# Side-chain swaps in a nanobody against an mRNA interferase

The target is an mRNA interferase from the Terrabacteria group: MTDDAPSLQRGAIVWVDLDPTAGREQRGTRPALVVSSTDYLSSVRDLAIVVPLTSVDRRWPHHVLVEGERTGLARSSFAMTEQPRTISTTRIARRTGTAGTDTMRHVDQWLRDFLGRGRERL

The starting nanobody, numbered sequentially rather than by an antibody scheme: DVQLVESGGGLVQPGGSLRLSCAASGFTSSILPMGWFRQAPGKEREFIGGIVSSTGRIYYAVSVKGRFTISRDNSKNTLYLQMNSLRPEDTAVYYCAALARGPDDPDGYTDYWGQGTLVTVSS

Structure prediction before any mutation:
């Protein structure tokens, strides 16, 4: 894949409009964490699956602290893993950095729990 | 008006049980997580356990796992905390909390808290 580098990739931290259908709450862009795979992103270039970030520590365990060497975030931020969203990539205003691998592992654990439901439904 | 109203607190002997209730009303958007926190005198508020509404997944803090049980009655929009094998260190004000979308927060979400209900575990 060599069309337009840098390509959006899993673990990217981007600033997006996460809720265009919610109307008046939109006061600018919000940080989000890309959780769709790099293969998905390169194949379906107009969509990304993200989780929103908040700088407010509400102490919910599924709000995962975002860490990494180059996140580009000015404040401690938490990925609200219970709220995955599919967005158009045209809503991405800018990219600021990348989450570390430990952060992505924790995020993935919560996403699997919420989306997969696991073997417990048997 | 959005409200979370806790009830069921009180004085109980060590080893005893209490059941707390949290009735939710007035929400115009979906409640995302809902759960219980507690605050002991002089300490920070700590997460006890909660439920993610869309999946029904229930999570517990390590300190209460095996002793406390969360359940929900969707028809009454009520969350319960069954507390068994209570210890003096469980003494705290217990708060019900929920997160929902709201216009007043900088990130588009509003956390809602009940008034708290006091649980005292003492001889």
């Amino acid at each position: 894949m060599t069309d337009d580098a840098p390509s959006l990739q899993r673990g990217a931290i981007v600033w997006v409009d996460l809720d265009p259908t919610a109307g008046r709450e939109q006061r600018g862009t919000r940080p989000a964490l890309v959780v769709s795979s790099t293969d998905y992103l390169s194949s379906v270039r107009d969509l990304a699956i993200v989780v929103p970030l908040t700088s407010v520590d509400r102490r919910w365990p599924h709000h995962v602290l975002v860490e990494g060497e180059r996140t580009g975030l000015a404040r401690s931020s938490f990925a609200m893993t219970e709220q995955p969203r599919t967005i158009s990539t045209t809503r991405i205003a800018r990219r600021t950095g990348t989450a570390g691998t430990d952060t992505m592992r924790h995020v993935d654990q919560w996403l699997r729990d919420f989306l997969g439901r696991g073997r417990e439904r048997l | 008006d959005v409200q979370l109203v806790e009830s069921g607190g009180g004085l109980v002997q060590p080893g005893g049980s209490l059941r707390l209730s949290c009735a939710a009303s007035g929400f115009t958007s979906s409640i995302l997580p809902m759960g219980w926190f507690r605050q002991a005198p002089g300490k920070e508020r700590e997460f006890i356990g909660g439920i993610v509404s869309s999946t029904g997944r229930i999570y517990y803090a390590v300190s209460v796992k095996g002793r406390f049980t969360i359940s929900r009655d969707n028809s009454k929009n009520t969350l319960y905390l069954q507390m068994n094998s209570l210890r003096p260190e469980d003494t705290a004000v217990y708060y019900c909390a929920a997160l929902a979308r709201g216009p007043d927060d900088p990130d588009g979400y509003t956390d809602y808290w009940g008034q708290g209900t006091l649980v005292t575990v003492s001889s």

None of these binders has been made or assayed; all structures and binding effects are predictions.

## 1. Y59V

What happens when Tyr59, in the binder's CDR2, shrinks to valine?

The design scores about level with the starting nanobody, which remains the incumbent. Tyr59 lies against the target's Trp110, Asp113 and Phe114 and hydrogen-bonds to Asp113. Valine reaches only Trp110, and the binder shifts. The tyrosine's extra contacts apparently bring little net benefit here.

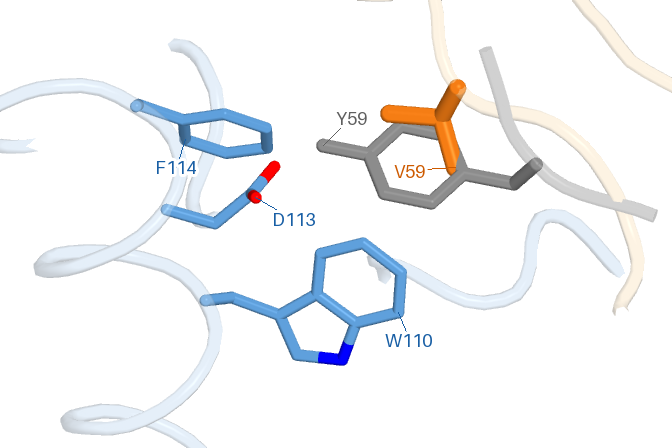
Y59V beside target Trp110, Asp113 and Phe114, with the old side chain gray, the new one orange and target residues blue. Only one of the repeated predictions is pictured each time, with dashes for its possible hydrogen bonds; the text goes by what most predictions agree on, which may be fewer bonds.

## 2. D111K

How does reversing the charge of Asp111 in CDR3 affect the design?

D111K is predicted to weaken binding and is dropped. Asp111 rests against the target's Arg58 and forms a salt bridge with it. The lysine design cannot be placed reliably, so its contacts are unknown, but turning attraction to Arg58 into repulsion is a likely cause.

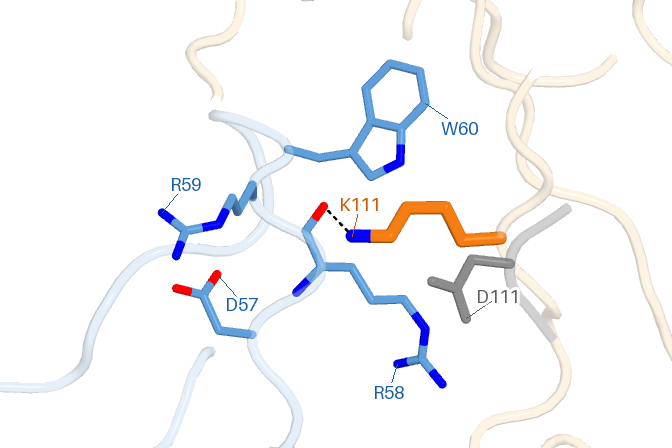
D111K with target Asp57, Arg58, Arg59 and Trp60.

## 3. L99W

What follows from replacing CDR3's Leu99 with the larger tryptophan?

The calculation favors L99W, and this design becomes the incumbent. Leucine touches only the target's Arg58, whereas tryptophan also reaches Trp60, His62, His63 and Glu82, hydrogen-bonding to the last. An indole plausibly suits this site because it offers both a broad face for packing and an NH donor.

The binder also resettles. Its Pro33 gains target Phe114, its Asp111 packs against Trp60 instead of Arg58, and its Arg101 is no longer near the target's like-charged Arg85.

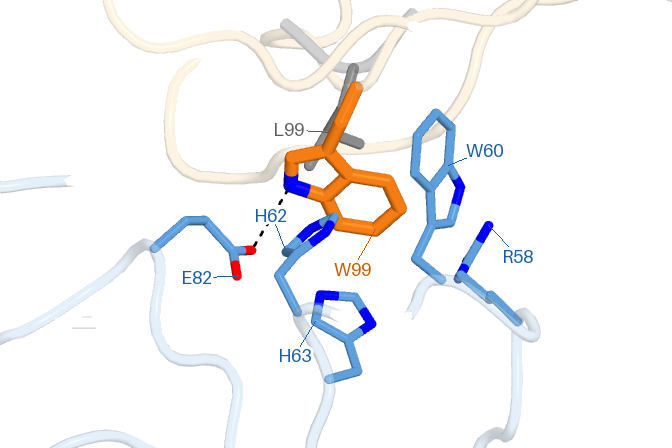
L99W with target Arg58, Trp60, His62, His63 and Glu82, the old binder laid onto the new pose.

## 4. I51L, S54R and D107T

How does the design fare with I51L and S54R in CDR2, plus D107T in CDR3?

It scores below the incumbent, and none of the swaps is kept. Binder Ser54 only grazes target Phe114, while Ile51, Asp107 and all three replacements lack a lasting contact. Yet the binder moves: its Trp99 loses target Trp60 and His62, and its Pro33 loses Phe114. Binder Val52, Ser53 and Asp111 gain packing on target His62, Phe114 and Arg58, respectively, which apparently does not compensate. No single swap can be blamed from this design alone.

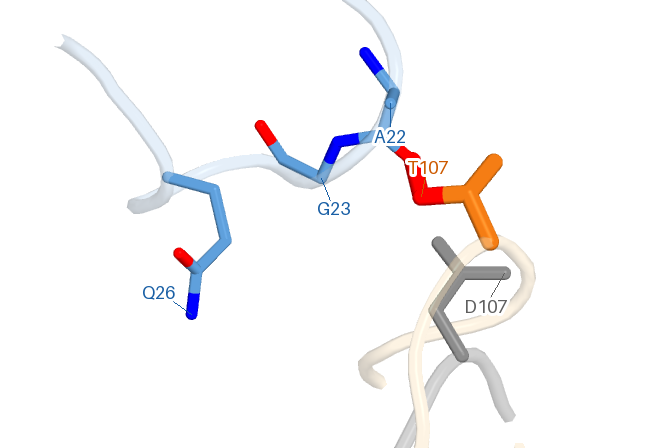
D107T with target Ala22, Gly23 and Gln26.

## 5. S54R

What does the CDR2 swap S54R do by itself?

It is disfavored by the calculation, so Ser54 stays. Arginine gives up serine's faint touch on target Phe114 and finds no stable partner. The binder again shifts, its Val52 meeting target His62 and its Ser53 meeting Phe114. Binder Trp99 trades target His62 for Met80, while binder Pro33 and Asp111 lose their packing on Phe114 and Trp60, respectively. The cost seems indirect, arising from how this particular binder repositions.

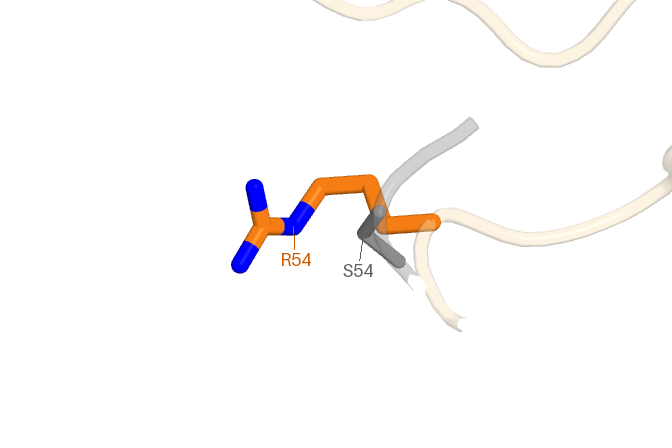
S54R, the old binder laid onto the new pose, with no target residue close enough to draw.

## 6. W99H

What is the effect of histidine, a smaller aromatic, in place of CDR3's Trp99?

W99H is predicted to diminish binding sharply, and tryptophan is retained. Histidine still touches the target's Trp60, His63 and Glu82, but loses Arg58, His62 and the hydrogen bond to Glu82. A ring with an NH is apparently not enough, and the indole's reach and geometry probably matter.

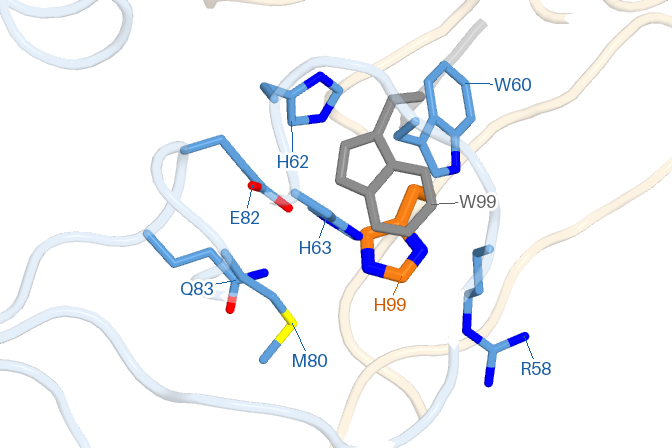
W99H among target Arg58, Trp60, His62, His63 and Glu82.

## 7. P33F, D104L and Y109F

Where does a design land with P33F in CDR1 and both D104L and Y109F in CDR3?

It scores above the incumbent, and all three swaps carry forward. Pro33 touches the target's Trp60, His62 and Phe114, whereas Phe33 lies against Trp60, Pro61 and Trp110, spanning ring-shaped side chains on a loop and a helix. Binder Phe109 keeps tyrosine's contact with target Gln83 and adds Glu82. Position 104 has no steady partner before or after.

Elsewhere, binder Leu32 gains target Glu82, and binder Thr55 and Tyr59 pack against Asp113. The aromatic packing of Phe33 is an appealing explanation, but the credit belongs to the swaps as a group.

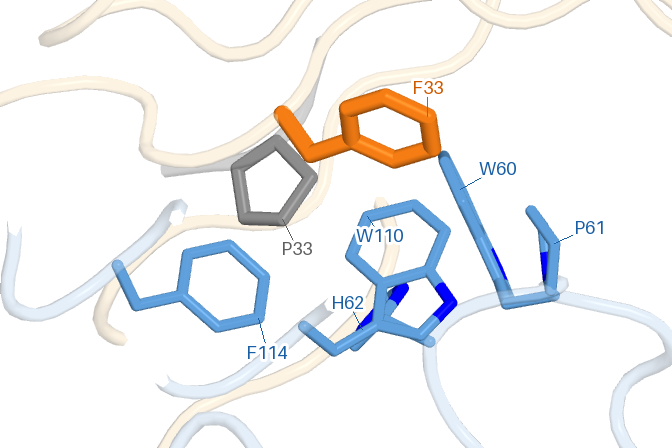
P33F with target Trp60, Pro61, His62, Trp110 and Phe114.

## 8. S30Y, V52I and Y59F

What comes of combining S30Y in CDR1 with V52I and Y59F in CDR2?

Predicted binding is essentially unchanged, and the incumbent stands. Binder position 30 engages the target with neither side chain. Ile52 adds target Trp110 to valine's contacts with Asp113 and Phe114. Binder Phe59 keeps Trp110 but loses tyrosine's packing and hydrogen bond with Asp113. The gain and loss may cancel, or each may matter little.

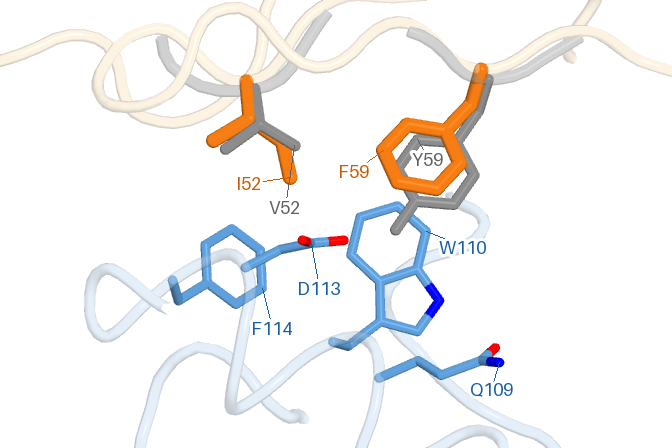
Y59F and V52I with target Gln109, Trp110, Asp113 and Phe114.

## 9. F33V, W99L and L104D

What if CDR1 takes F33V while W99L and L104D restore two original CDR3 residues?

The calculation disfavors this combination, and it is set aside. Val33 keeps target Trp60 and gains Glu82, but loses Pro61 and Trp110. Leu99 retains only target Trp60 and Glu82, without tryptophan's hydrogen bonds to His62 and Glu82. As the binder shifts, its framework Phe47 meets Trp60, while its Thr55 and Tyr59 let go of Asp113. Removing two large rings probably leaves the surface less well filled, though the swaps cannot be separated here.

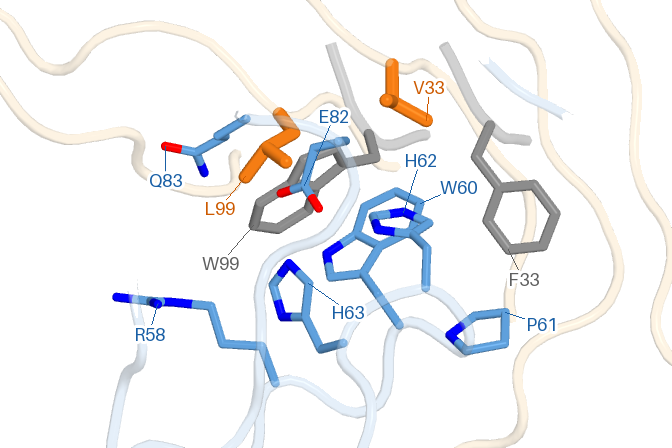
W99L and F33V with target Arg58, Trp60, Pro61, His62, His63 and Glu82.

## 10. L32R, V52L and D111I

How does the binder respond to L32R in CDR1, V52L in CDR2 and D111I in CDR3?

The design scores far below the incumbent and is discarded. In the incumbent, Leu32 touches target Glu82 and Phe114, and Val52 touches target Asp113 and Phe114. Binder Asp111 pairs with Arg58 and both packs against and hydrogen-bonds to Trp60.

No trustworthy placement emerges for the new design. Isoleucine cannot make aspartate's polar bonds, a loss that would fit the D111K result, but the added charge at 32 or the altered shape at 52 could also contribute.

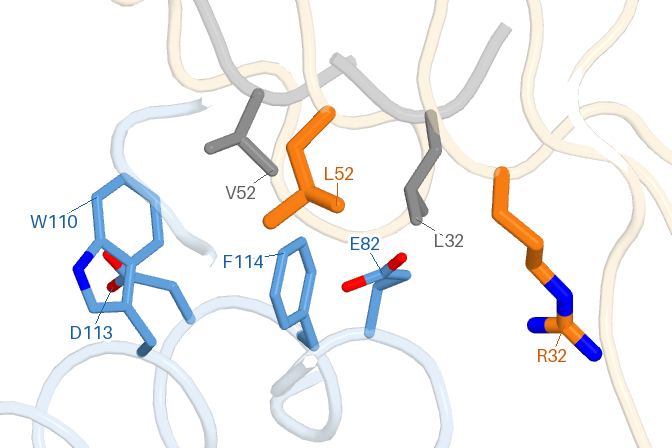
V52L and L32R with target Glu82, Trp110, Asp113 and Phe114.

## 11. Y59V

What does Y59V do in CDR2 of the present incumbent?

Here it is predicted to strengthen binding, and it is adopted. Valine keeps target Trp110 and gives up tyrosine's packing and hydrogen bond with Asp113. Its binder neighbors adjust: Val52 reaches Trp110 and Thr55 hydrogen-bonds to Asp113, although Arg57 stops packing against that aspartate.

The smaller residue may let CDR2 settle better against the target helix. Since the same swap is neutral in design 1, its value appears to depend on the swaps adopted in between.

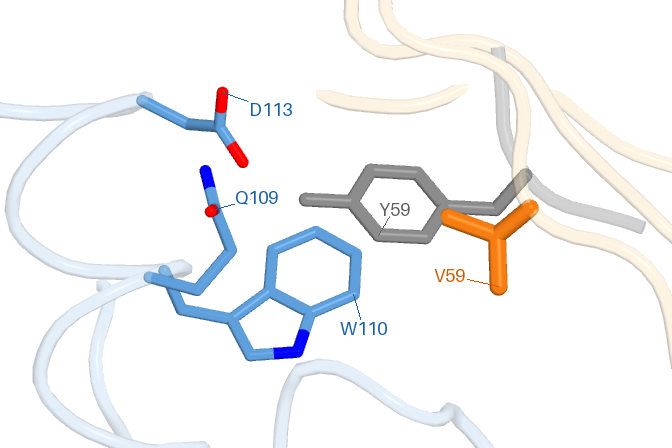
Y59V with target Gln109, Trp110 and Asp113.

## 12. F33R, D105G and D111G

What results from F33R in CDR1 together with D105G and D111G in CDR3?

The set is strongly disfavored by the calculation and goes no further. It removes the binder's Phe33 ring from target Trp60, Pro61, His62 and Trp110, along with Asp111's bonds to target Arg58 and Trp60. Binder Asp105 has no persistent contact to lose.

The new complex is too uncertain to read. A charge at a largely nonpolar site, a missing salt bridge and a more flexible, glycine-rich loop are all possible causes.

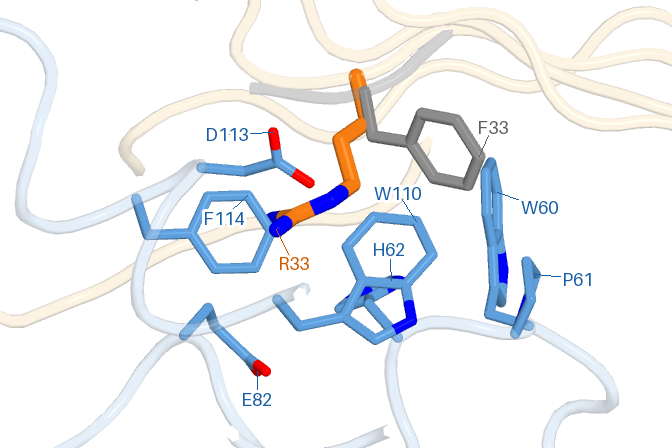
F33R laid onto the earlier design's pose, with target Trp60, Pro61, His62 and Trp110.

## 13. S54R

How does S54R fare now that CDR2 carries Val59?

The design scores on a par with the incumbent, which keeps its serine. Ser54 now hydrogen-bonds to the backbone of target Asp113, and the longer arginine also reaches the backbone of Arg112 and Gly116. Meanwhile, binder Leu32 and Phe109 lose target Glu82, and binder Trp99 loses its hydrogen bond to His62. Unlike in design 5, arginine finds partners, which may offset the losses elsewhere.

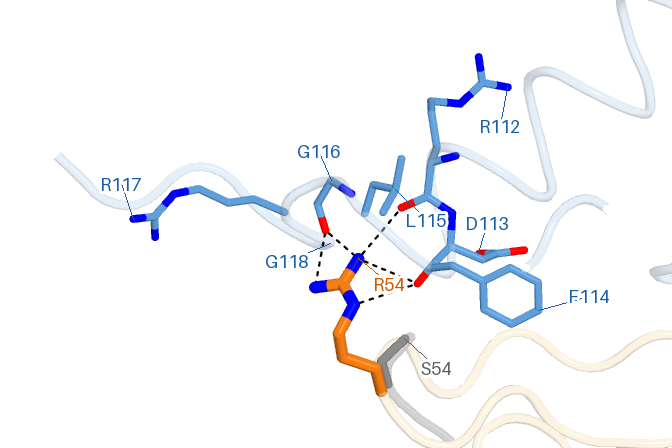
S54R with the target stretch from Arg112 to Gly118.

## 14. W99L

What happens when CDR3's Trp99 returns to leucine with no other swap?

Binding is predicted to weaken, so Trp99 remains. Leucine touches target His62 and Glu82 but cannot hydrogen-bond to them through its side chain, and it misses Arg58, Trp60 and His63. Binder Leu32 also loses Glu82. This mirrors design 3 and suggests that a hydrophobic side chain alone does not replace the indole.

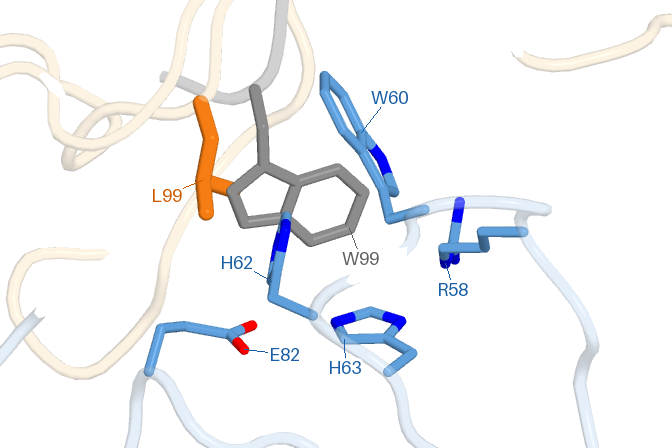
W99L with target Arg58, Trp60, His62, His63 and Glu82.

## 15. W99T

How does a small polar residue, threonine, compare at the same position?

W99T scores below the incumbent and is not kept. Threonine preserves a hydrogen bond to target His62, but loses the bond to Glu82 and all of tryptophan's packing. The salt bridge from binder Asp111 to target Arg58 also disappears. Lost coverage again seems to matter, although the contacts do not explain why histidine suffers a larger drop against its own, earlier incumbent.

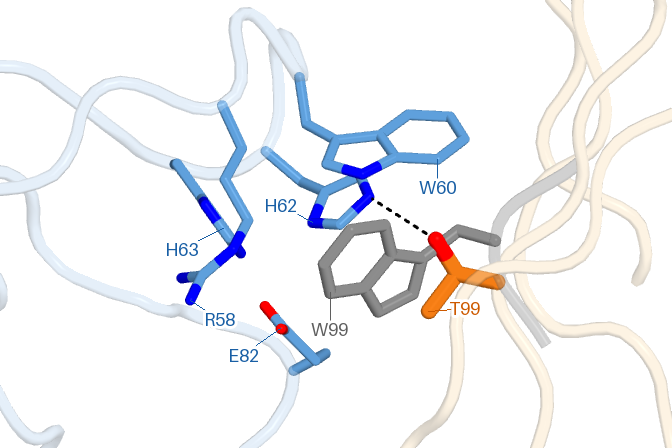
W99T with target Arg58, Trp60, His62, His63 and Glu82.

## 16. D107L

What does exchanging CDR3's acidic Asp107 for nonpolar leucine do?

The calculation shows no clear preference, and the incumbent holds. Neither side chain stays in contact with the target, so there is probably no interaction for the swap to break or improve.

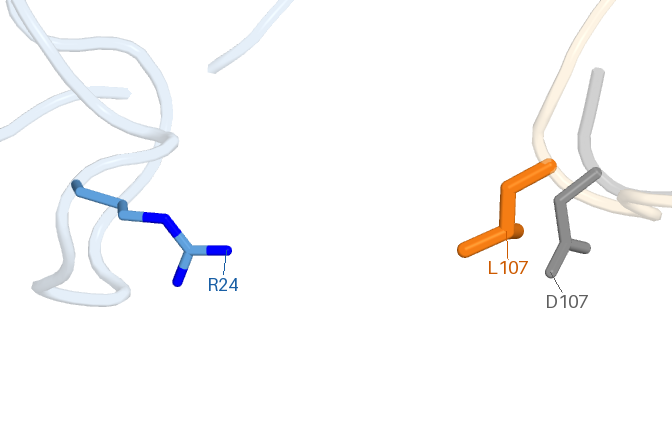
D107L with target Arg24.

## 17. D107N

And what if binder Asp107 becomes asparagine, similar in shape but uncharged?

Predicted binding stays about the same, and Asp107 is retained. The amide, like the carboxylate, finds no regular partner on the target. Together with D107L, this suggests that charge at this position matters little.

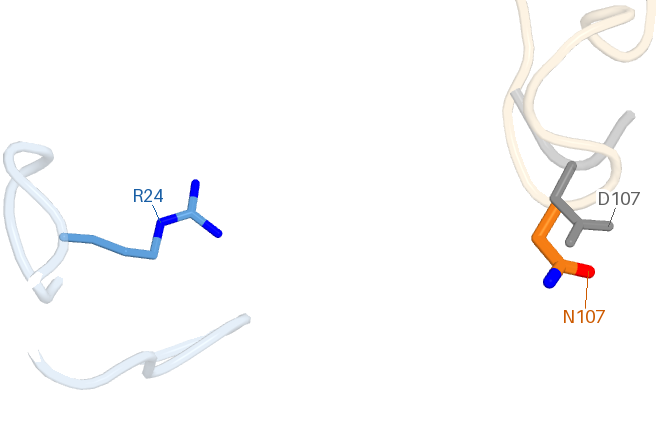
D107N with target Arg24.

## What this target wants from a binder

The best design overall is design 11, which carries P33F, Y59V, L99W, D104L and Y109F. It scores far above the starting nanobody, and its interface is predicted with confidence.

Its sequence is: DVQLVESGGGLVQPGGSLRLSCAASGFTSSILFMGWFRQAPGKEREFIGGIVSSTGRIVYAVSVKGRFTISRDNSKNTLYLQMNSLRPEDTAVYYCAAWARGPLDPDGFTDYWGQGTLVTVSS

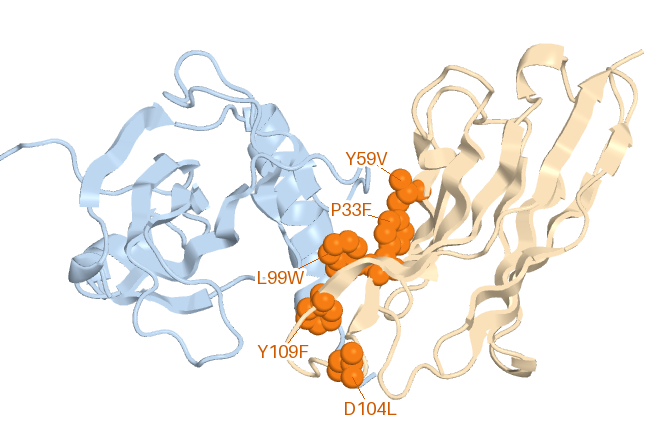
The final complex, with the target pale blue, the binder pale orange and side chains that differ from the start as orange spheres.

The predictions favor large aromatic side chains around the target's Trp60 loop. The clearest case is binder Trp99, which spans target Arg58, Trp60, His62, His63 and Glu82 and hydrogen-bonds to His62 and Glu82. Binder Phe33 links that loop to target Trp110, although its support comes only from combined swaps.

They also favor an acid at binder position 111, facing target Arg58. Nearby, binder Glu44 pairs with target Arg59, and binder Phe37, Phe47 and Ala97 pack along the same loop, but no swap probes these residues.

Against the target helix, the favored arrangement has compact binder valines at 52 and 59 on Trp110, with the binder's polar Ser54, Thr55 and Arg57 engaging Asp113. Valine at 59 helps only in the context of the other adopted swaps, while position 107 tolerates both leucine and asparagine.

The predictions argue against leucine, histidine or threonine at 99, lysine at 111, and combinations that remove Phe33 or Asp111. Arginine at 54 is neutral at best, and in each case it comes with lost contacts elsewhere in the interface.